Interviewer: What is the target, and where does the binder sit?

Designer: It is a HepT-like domain-containing protein. A 94-residue minibinder lays its strands and loops across a patch of target helices and adjoining loops. Every structure and outcome here comes from computation, with nothing measured.

Interviewer: The target sequence is: MASTREKVDAERENISRALHDLQFALTRPQITVIEKAAIATFMHNVYTGMENILKQILKAKGATPPHTQTSHKDLLVLAVTEHIISQAVVDAIFPYLSFRHFFVHSYGFMLEEEPIERLALNISVVYSNFEAEIEKAIHDLENTSAASE

The starting binder is: DFEREVERYIRRQGATVYIEYDEDRDEWDILVIYEGDPSDEDIRDRAFYIEEEIREMMRRLRKDGRPVRVRFVIIFIDDDDRIEARIFEIDDDD

Folding the sequences together gives this model.
């Protein structure tokens, strides 16, 4: 059975791969509808990876993650309540949840260059801040487990 | 015409399609969207059949109406899971 850190590290690797592919798509000489579709996919995968990390940490803390099919916002609220990430990080993530909603339910959004490029340019900084906070949360969990031996 | 034939074929496959002509590149860009979580094999099979059908469409068209270059991307969308994207290119020189 994989530990919480092992499960989170697997998601970190998936996110790193998506970010690498995103950067590759952004550096192409012209961003057509094809590049926009790829960028949208990689951003979706980065966001999904962050949610999966939150779910793993919540489970390790004894909390029951909400069903994300019905309330992605409830997951983010719970992660703040359980001190996994700050409200500032949630506020920075929220545009990517909004984008994910439009991408999944409205393919027409993919054709709008300006919103997708701006989000894509900022996602690495957003993820870096998220990663720093979840690392502290994992470290705290590991120390709590060691203390209760 | 090429656009209408591609549109018809892709819709028959159960996918959403967006088609755009890029005048600067003399290129047709085709976005194919499926719902679901396919295996890598399913993705490759669907891409193979789409590519074959586009090549056949190009052969049937008169040379003055034939696309010079076609690119398509296949995206699979699932609400709660990872999404896959594959990009393919087809040149008239084949």
């Amino acid at each position: 059975m994989a530990s919480t850190r092992e499960k989170v590290d697997a998601e970190r690797e998936n996110i790193s791969r998506a970010l690498h592919d995103l950067q590759f798509a952004l550096t192409r000489p012209q961003i057509t509808v094809i590049e926009k579709a790829a960028i949208a996919t990689f951003m979706h995968n980065v966001y999904t990876g962050m949610e999966n990390i939150l779910k793993q940490i919540l489970k390790a803390k004894g909390a029951t993650p909400p069903h994300t099919q019905t309330s992605h916002k409830d997951l983010l609220v719970l992660a703040v309540t359980e001190h996994i990430i700050s409200q500032a990080v949630v506020d920075a993530i929220f545009p990517y949840l909004s984008f994910r909603h439009f991408f999944v339910h409205s393919y027409g959004f993919m054709l709008e260059e300006e919103p997708i490029e701006r989000l894509a340019l900022n996602i690495s900084v957003v993820y870096s801040n998220f990663e720093a906070e979840i690392e502290k949360a994992i470290h705290d969990l590991e120390n709590t487990s060691a203390a209760s031996e | 015409d090429f656009e209408r034939e591609v549109e018809r074929y892709i819709r028959r496959q159960g996918a959403t399609v967006y088609i755009e002509y890029d005048e600067d590149r003399d290129e047709w860009d085709i976005l194919v969207i499926y719902e679901g979580d396919p295996s890598d094999e399913d993705i490759r099979d669907r891409a193979f059949y789409i590519e074959e059908e586009i090549r056949e469409m190009m052969r049937r068209l008169r040379k003055d109406g034939r696309p010079v270059r076609v690119r398509f991307v296949i995206i699979f969308i699932d609400d709660d899971d990872r999404i896959e994207a594959r990009i393919f290119e087809i040149d008239d020189d084949d």

In which direction do the binder substitutions D79->E and D80->G push binding?

Designer: Downward, by prediction. Originally, binder D79 makes a backbone hydrogen bond with target R100, while D80 salt-bridges that arginine and hydrogen-bonds to target T68 and Q69. The variant has no reliable placement. Losing D80's carboxylate may matter, but neither substitution is isolated.

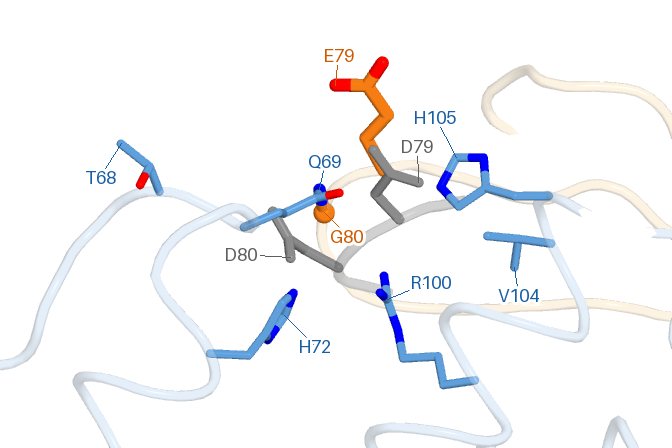
D79->E and D80->G, with old side chains gray, new ones orange, and target residues including Q69 and R100 blue. Each close-up shows one of several predicted models, with close polar atoms joined by dashes; the description keeps to bonds found in a majority of the models.

Interviewer: Would D22->V with D79->E hurt the binder's grip?

Designer: Yes, it is predicted to weaken binding. Binder D22, on the first strand, only grazes target Q30 and T32. The variant's position is uncertain, so contacts cannot apportion the loss. The starting design remains the running best.

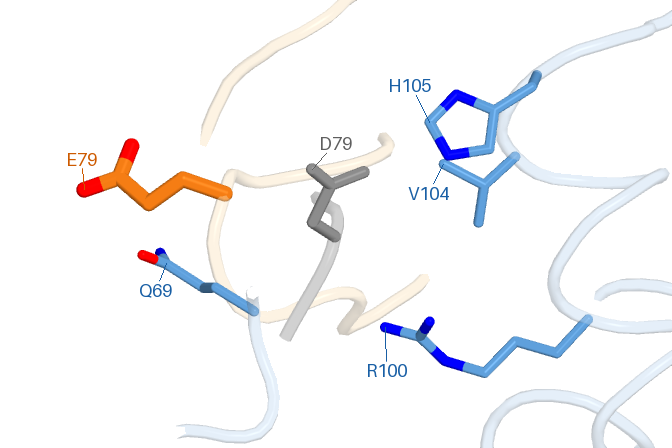
D79->E overlaid on the earlier pose, near target Q69, R100 and H105.

Interviewer: Should I expect L31->V with R82->M to leave binding intact, or change it?

Designer: Change it, for the better, in the prediction. On the second strand, binder V31 keeps leucine's contact with target A37 and adds target V33. In the binder's loop, M82 gives up arginine's salt bridge to target E11 and packs against target N45 and T48. Binder D79 also gains a salt bridge to target R100. Both substitutions carry forward.

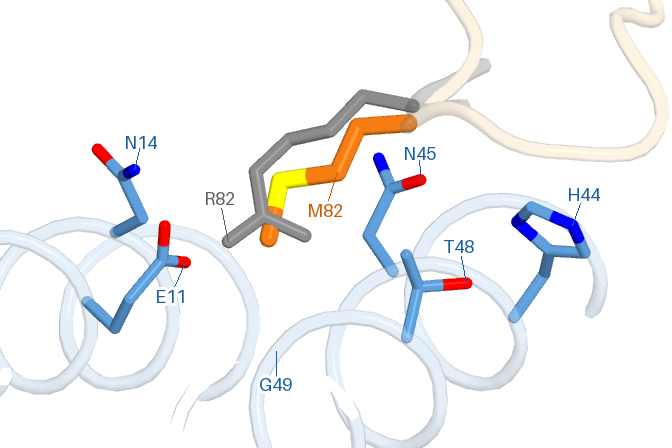
R82->M beside target E11, N14, N45 and T48.

Interviewer: True or false: E23->K with D79->E makes a weaker binder.

Designer: False; predicted binding barely shifts. Binder position 23 makes no lasting contact either way. The longer E79 keeps both bonds to target R100 and reaches target V104, suggesting that either acid can serve in this setting. The running best stays.

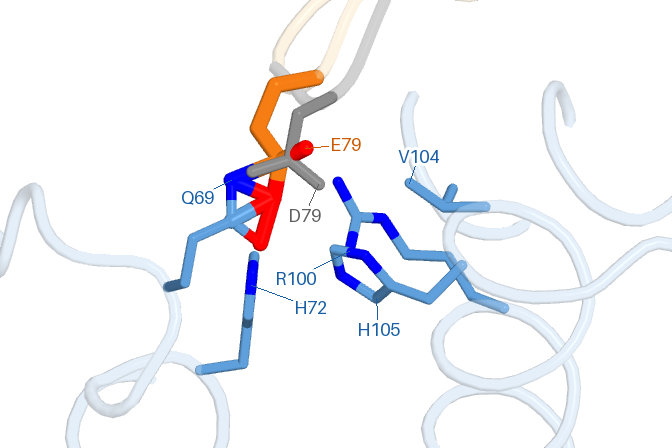
D79->E among target Q69, R100 and V104.

Interviewer: Which way does D81->G push binding?

Designer: Downward, as modelled. Binder D81 only brushes target H44 and T48, yet the variant has no dependable pose. Glycine may make this loop too flexible.

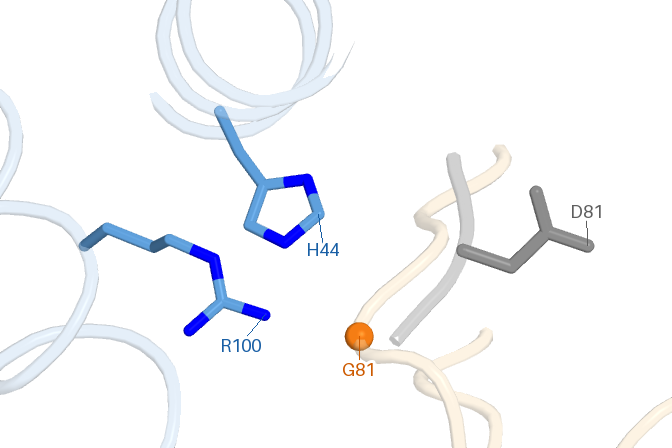
D81->G overlaid on the earlier pose, near target H44 and R100.

Interviewer: Would R25->K with R71->D hurt the grip?

Designer: Yes, predicted binding falls sharply. Binder R25 hydrogen-bonds to target Q30. R71, on the third strand, lies against target I34 and salt-bridges target E35, despite the nearby positive charge of target R28. The variant cannot be placed reliably; aspartate plausibly repels target E35.

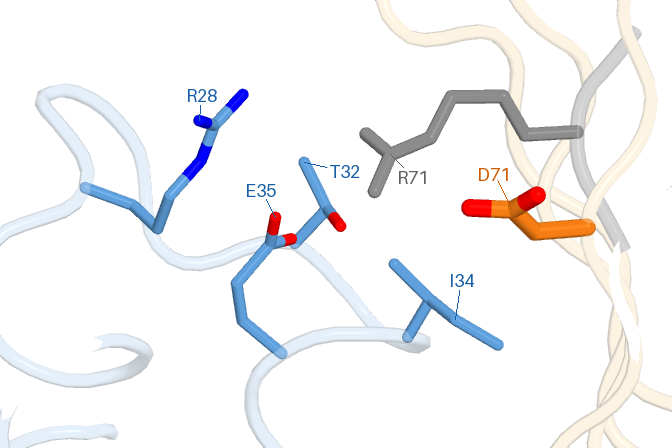
R71->D near target R28, I34 and E35.

Interviewer: Should R71->A alone leave binding intact, or change it?

Designer: Change it, much for the worse, with no settled pose in the prediction. Alanine adds no negative charge, so losing arginine's salt bridge and packing seems sufficient to do the damage.

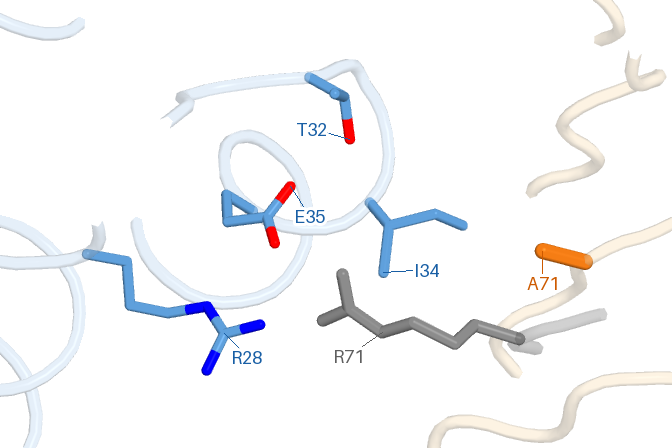
R71->A near target R28, I34 and E35.

Interviewer: True or false: I33->M weakens binding.

Designer: True, it is predicted to weaken. Both side chains touch target Y107 from the second strand, but binder D79 loses its bonds to target R100, and binder M82 leaves target N45. Replacing branched isoleucine with flexible methionine may shift how the binder sits.

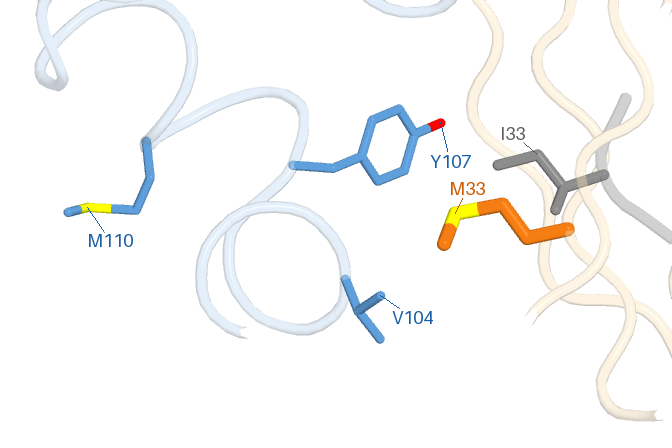
I33->M beside target V104, Y107 and M110.

Interviewer: In which direction do F72->D and D80->Y push binding?

Designer: Steeply downward, by prediction. In the running best, binder F72 and D80 merely skim target I34 and R100, respectively, and the variant has no trustworthy pose. A charge replacing phenylalanine might destabilize the binder's fold, though the tyrosine could also contribute.

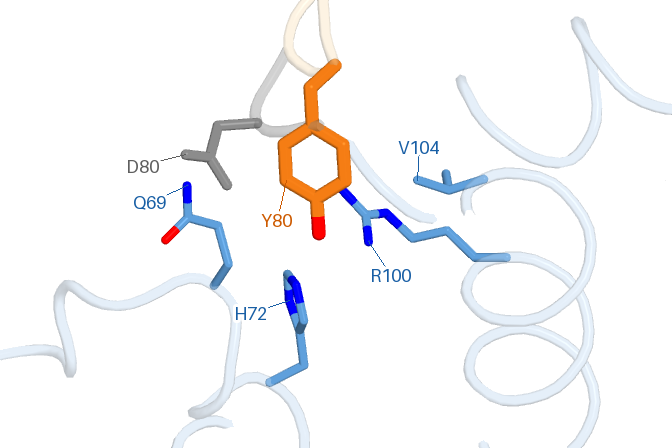
D80->Y overlaid on the earlier pose, near target Q69, H72 and R100.

Interviewer: Would D29->E hurt the grip?

Designer: No, binding is expected to hold steady. This second-strand residue keeps target I34 and exchanges target V33 for T32, apparently an even trade. The running best keeps D29.

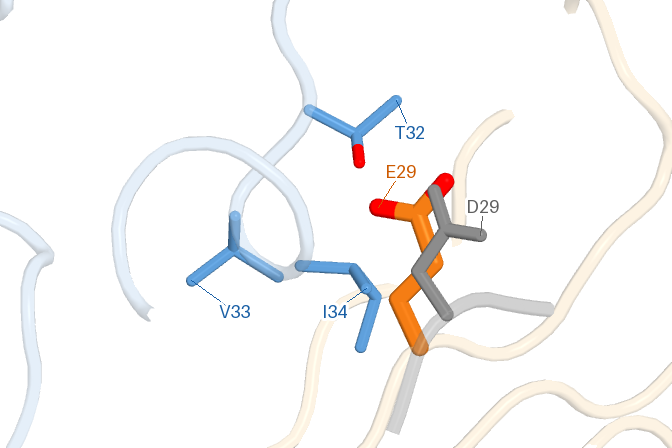
D29->E alongside target T32, V33 and I34.

Interviewer: Should I expect I83->G to leave binding intact, or change it?

Designer: Change it, with a large predicted gain. Binder I83 packs against target T41, H44 and F103; glycine retains only the backbone hydrogen bond to target N45. However, binder I77 now reaches target H44 and F103, and binder D78 gains a backbone hydrogen bond to that histidine. Removing bulk probably lets neighbours settle closer. This becomes the running best.

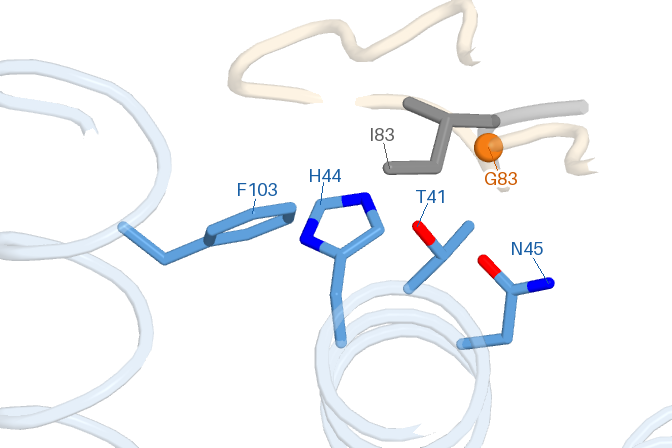
I83->G among target T41, H44, N45 and F103.

Interviewer: True or false: the reversal M82->R weakens binding.

Designer: False; computed binding hardly moves. Arginine keeps target N45 and swaps target T48 for N14, without recovering its salt bridge. Binder D79 loses a hydrogen bond to target H72. Either long side chain seems acceptable, and M82 stays.

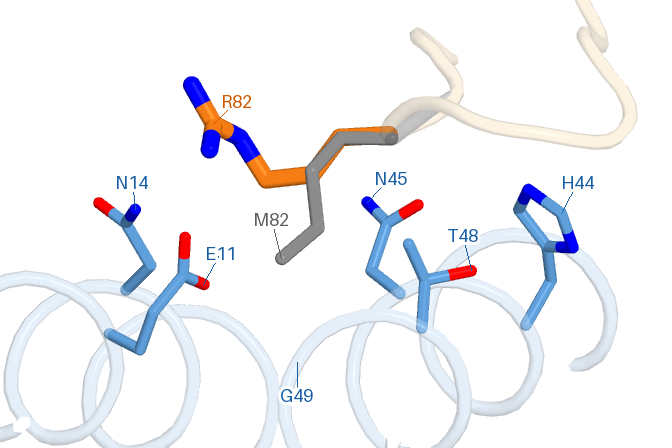
M82->R beside target N14, N45 and T48.

Interviewer: Which way do V73->L and D81->Y push binding?

Designer: Upward, as modelled. On the third strand, valine touches only target I34, whereas leucine also reaches target A37 and A38, plausibly covering this nonpolar helix surface better. Binder Y81 preserves a backbone hydrogen bond to target H44. Elsewhere, binder R71 gains a hydrogen bond to target T32, while binder A85 and I87 lose some packing. The pair carries forward with shared credit.

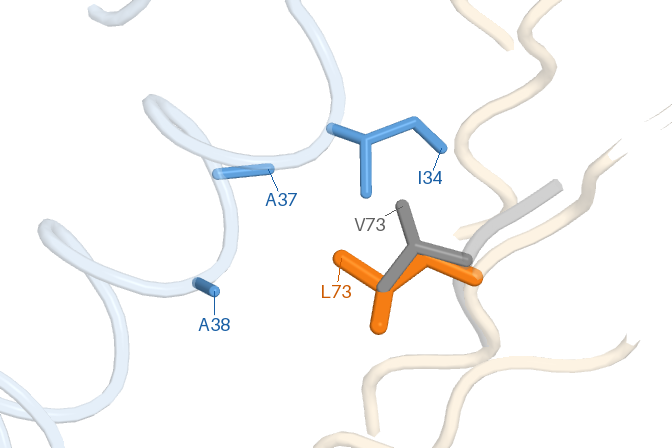
V73->L facing target I34, A37 and A38.

Interviewer: Would D22->E hurt the grip?

Designer: Yes, it greatly weakens predicted binding. Aspartate scarcely meets target Q30 and T32; glutamate rests against the latter, and binder I87 regains target I34. These contacts do not explain the drop.

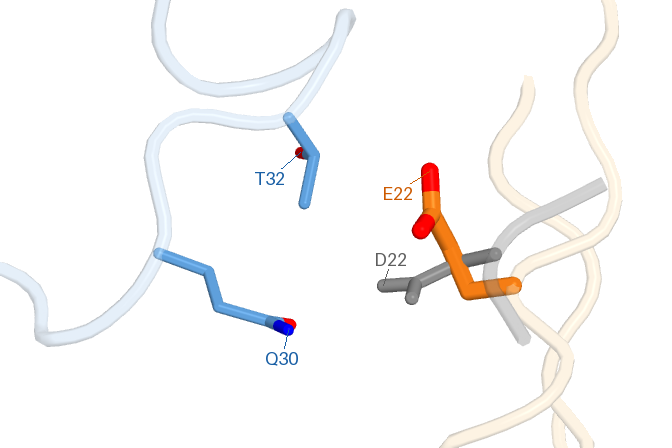
D22->E near target Q30 and T32.

Interviewer: Should T16->R with A85->M leave binding intact, or change it?

Designer: Change it, for the better, by prediction. On the first strand, R16 keeps threonine's contact with target Y107 and hydrogen-bonds to the backbone of target F103, V104 and S106. Arginine's donors suit the carbonyls typically exposed where a helix ends. On the fourth strand, M85 extends alanine's contact with target T41 to target A38 and F42. Either could help, and both carry forward.

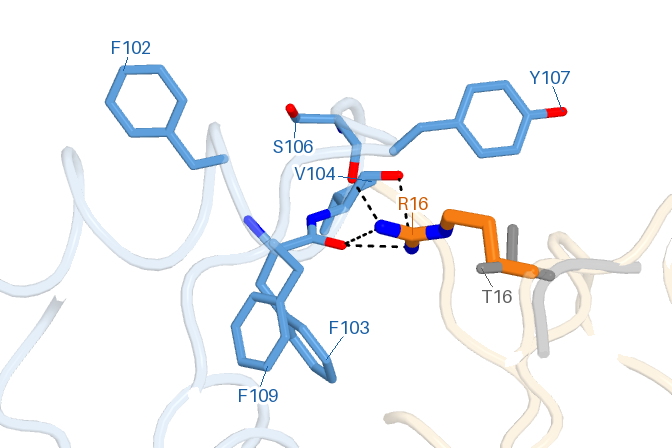
T16->R beside target F103, V104, S106 and Y107.

Interviewer: True or false: E20->Q with E35->I makes a weaker binder.

Designer: True, in the prediction. Binder E20 packs against target V33, which glutamine hardly reaches. Binder position 35 goes from no stable contact to grazing target V104, and binder I33 gains target F103. Lost packing or lost charge may be responsible, but the substitutions cannot be separated.

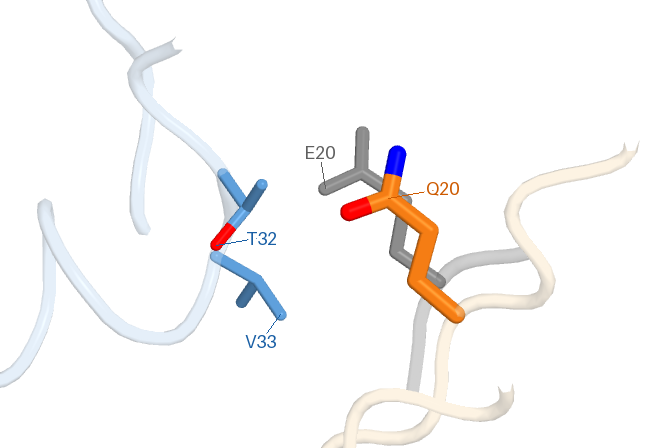
E20->Q near target T32 and V33.

Interviewer: Which design is best overall?

Designer: The one combining T16->R, L31->V, V73->L, D81->Y, R82->M, I83->G and A85->M. It is predicted to bind far better than the start, with a confidently modelled interface.

Its sequence is: DFEREVERYIRRQGARVYIEYDEDRDEWDIVVIYEGDPSDEDIRDRAFYIEEEIREMMRRLRKDGRPVRVRFLIIFIDDDYMGEMRIFEIDDDD

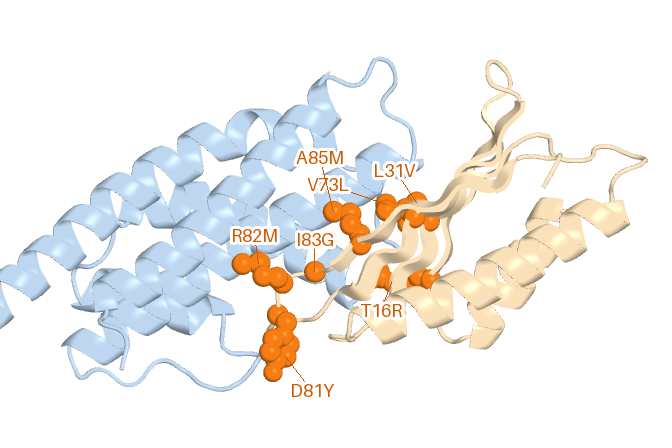
The final complex, with the target pale blue, the binder pale orange, and side chains differing from the start as orange spheres.

Interviewer: What does this target want from a binder?

Designer: The predictions favor nonpolar side chains at binder positions 31, 73, 75 and 85, covering the target helix from V33 to F42, with binder I77 against target H44, F103 and V104. They favor arginine at binder 71 for target E35 and, on paired evidence, at binder 16 for the target backbone around V104.

In the binder's loop, they favor glycine at 83, an acid at 79 facing target R100, and backbone hydrogen bonds to target H44 and N45, while position 82 accepts methionine or arginine. They argue against removing binder R71, lengthening D22 to glutamate, or placing glycine at 81 or methionine at 33.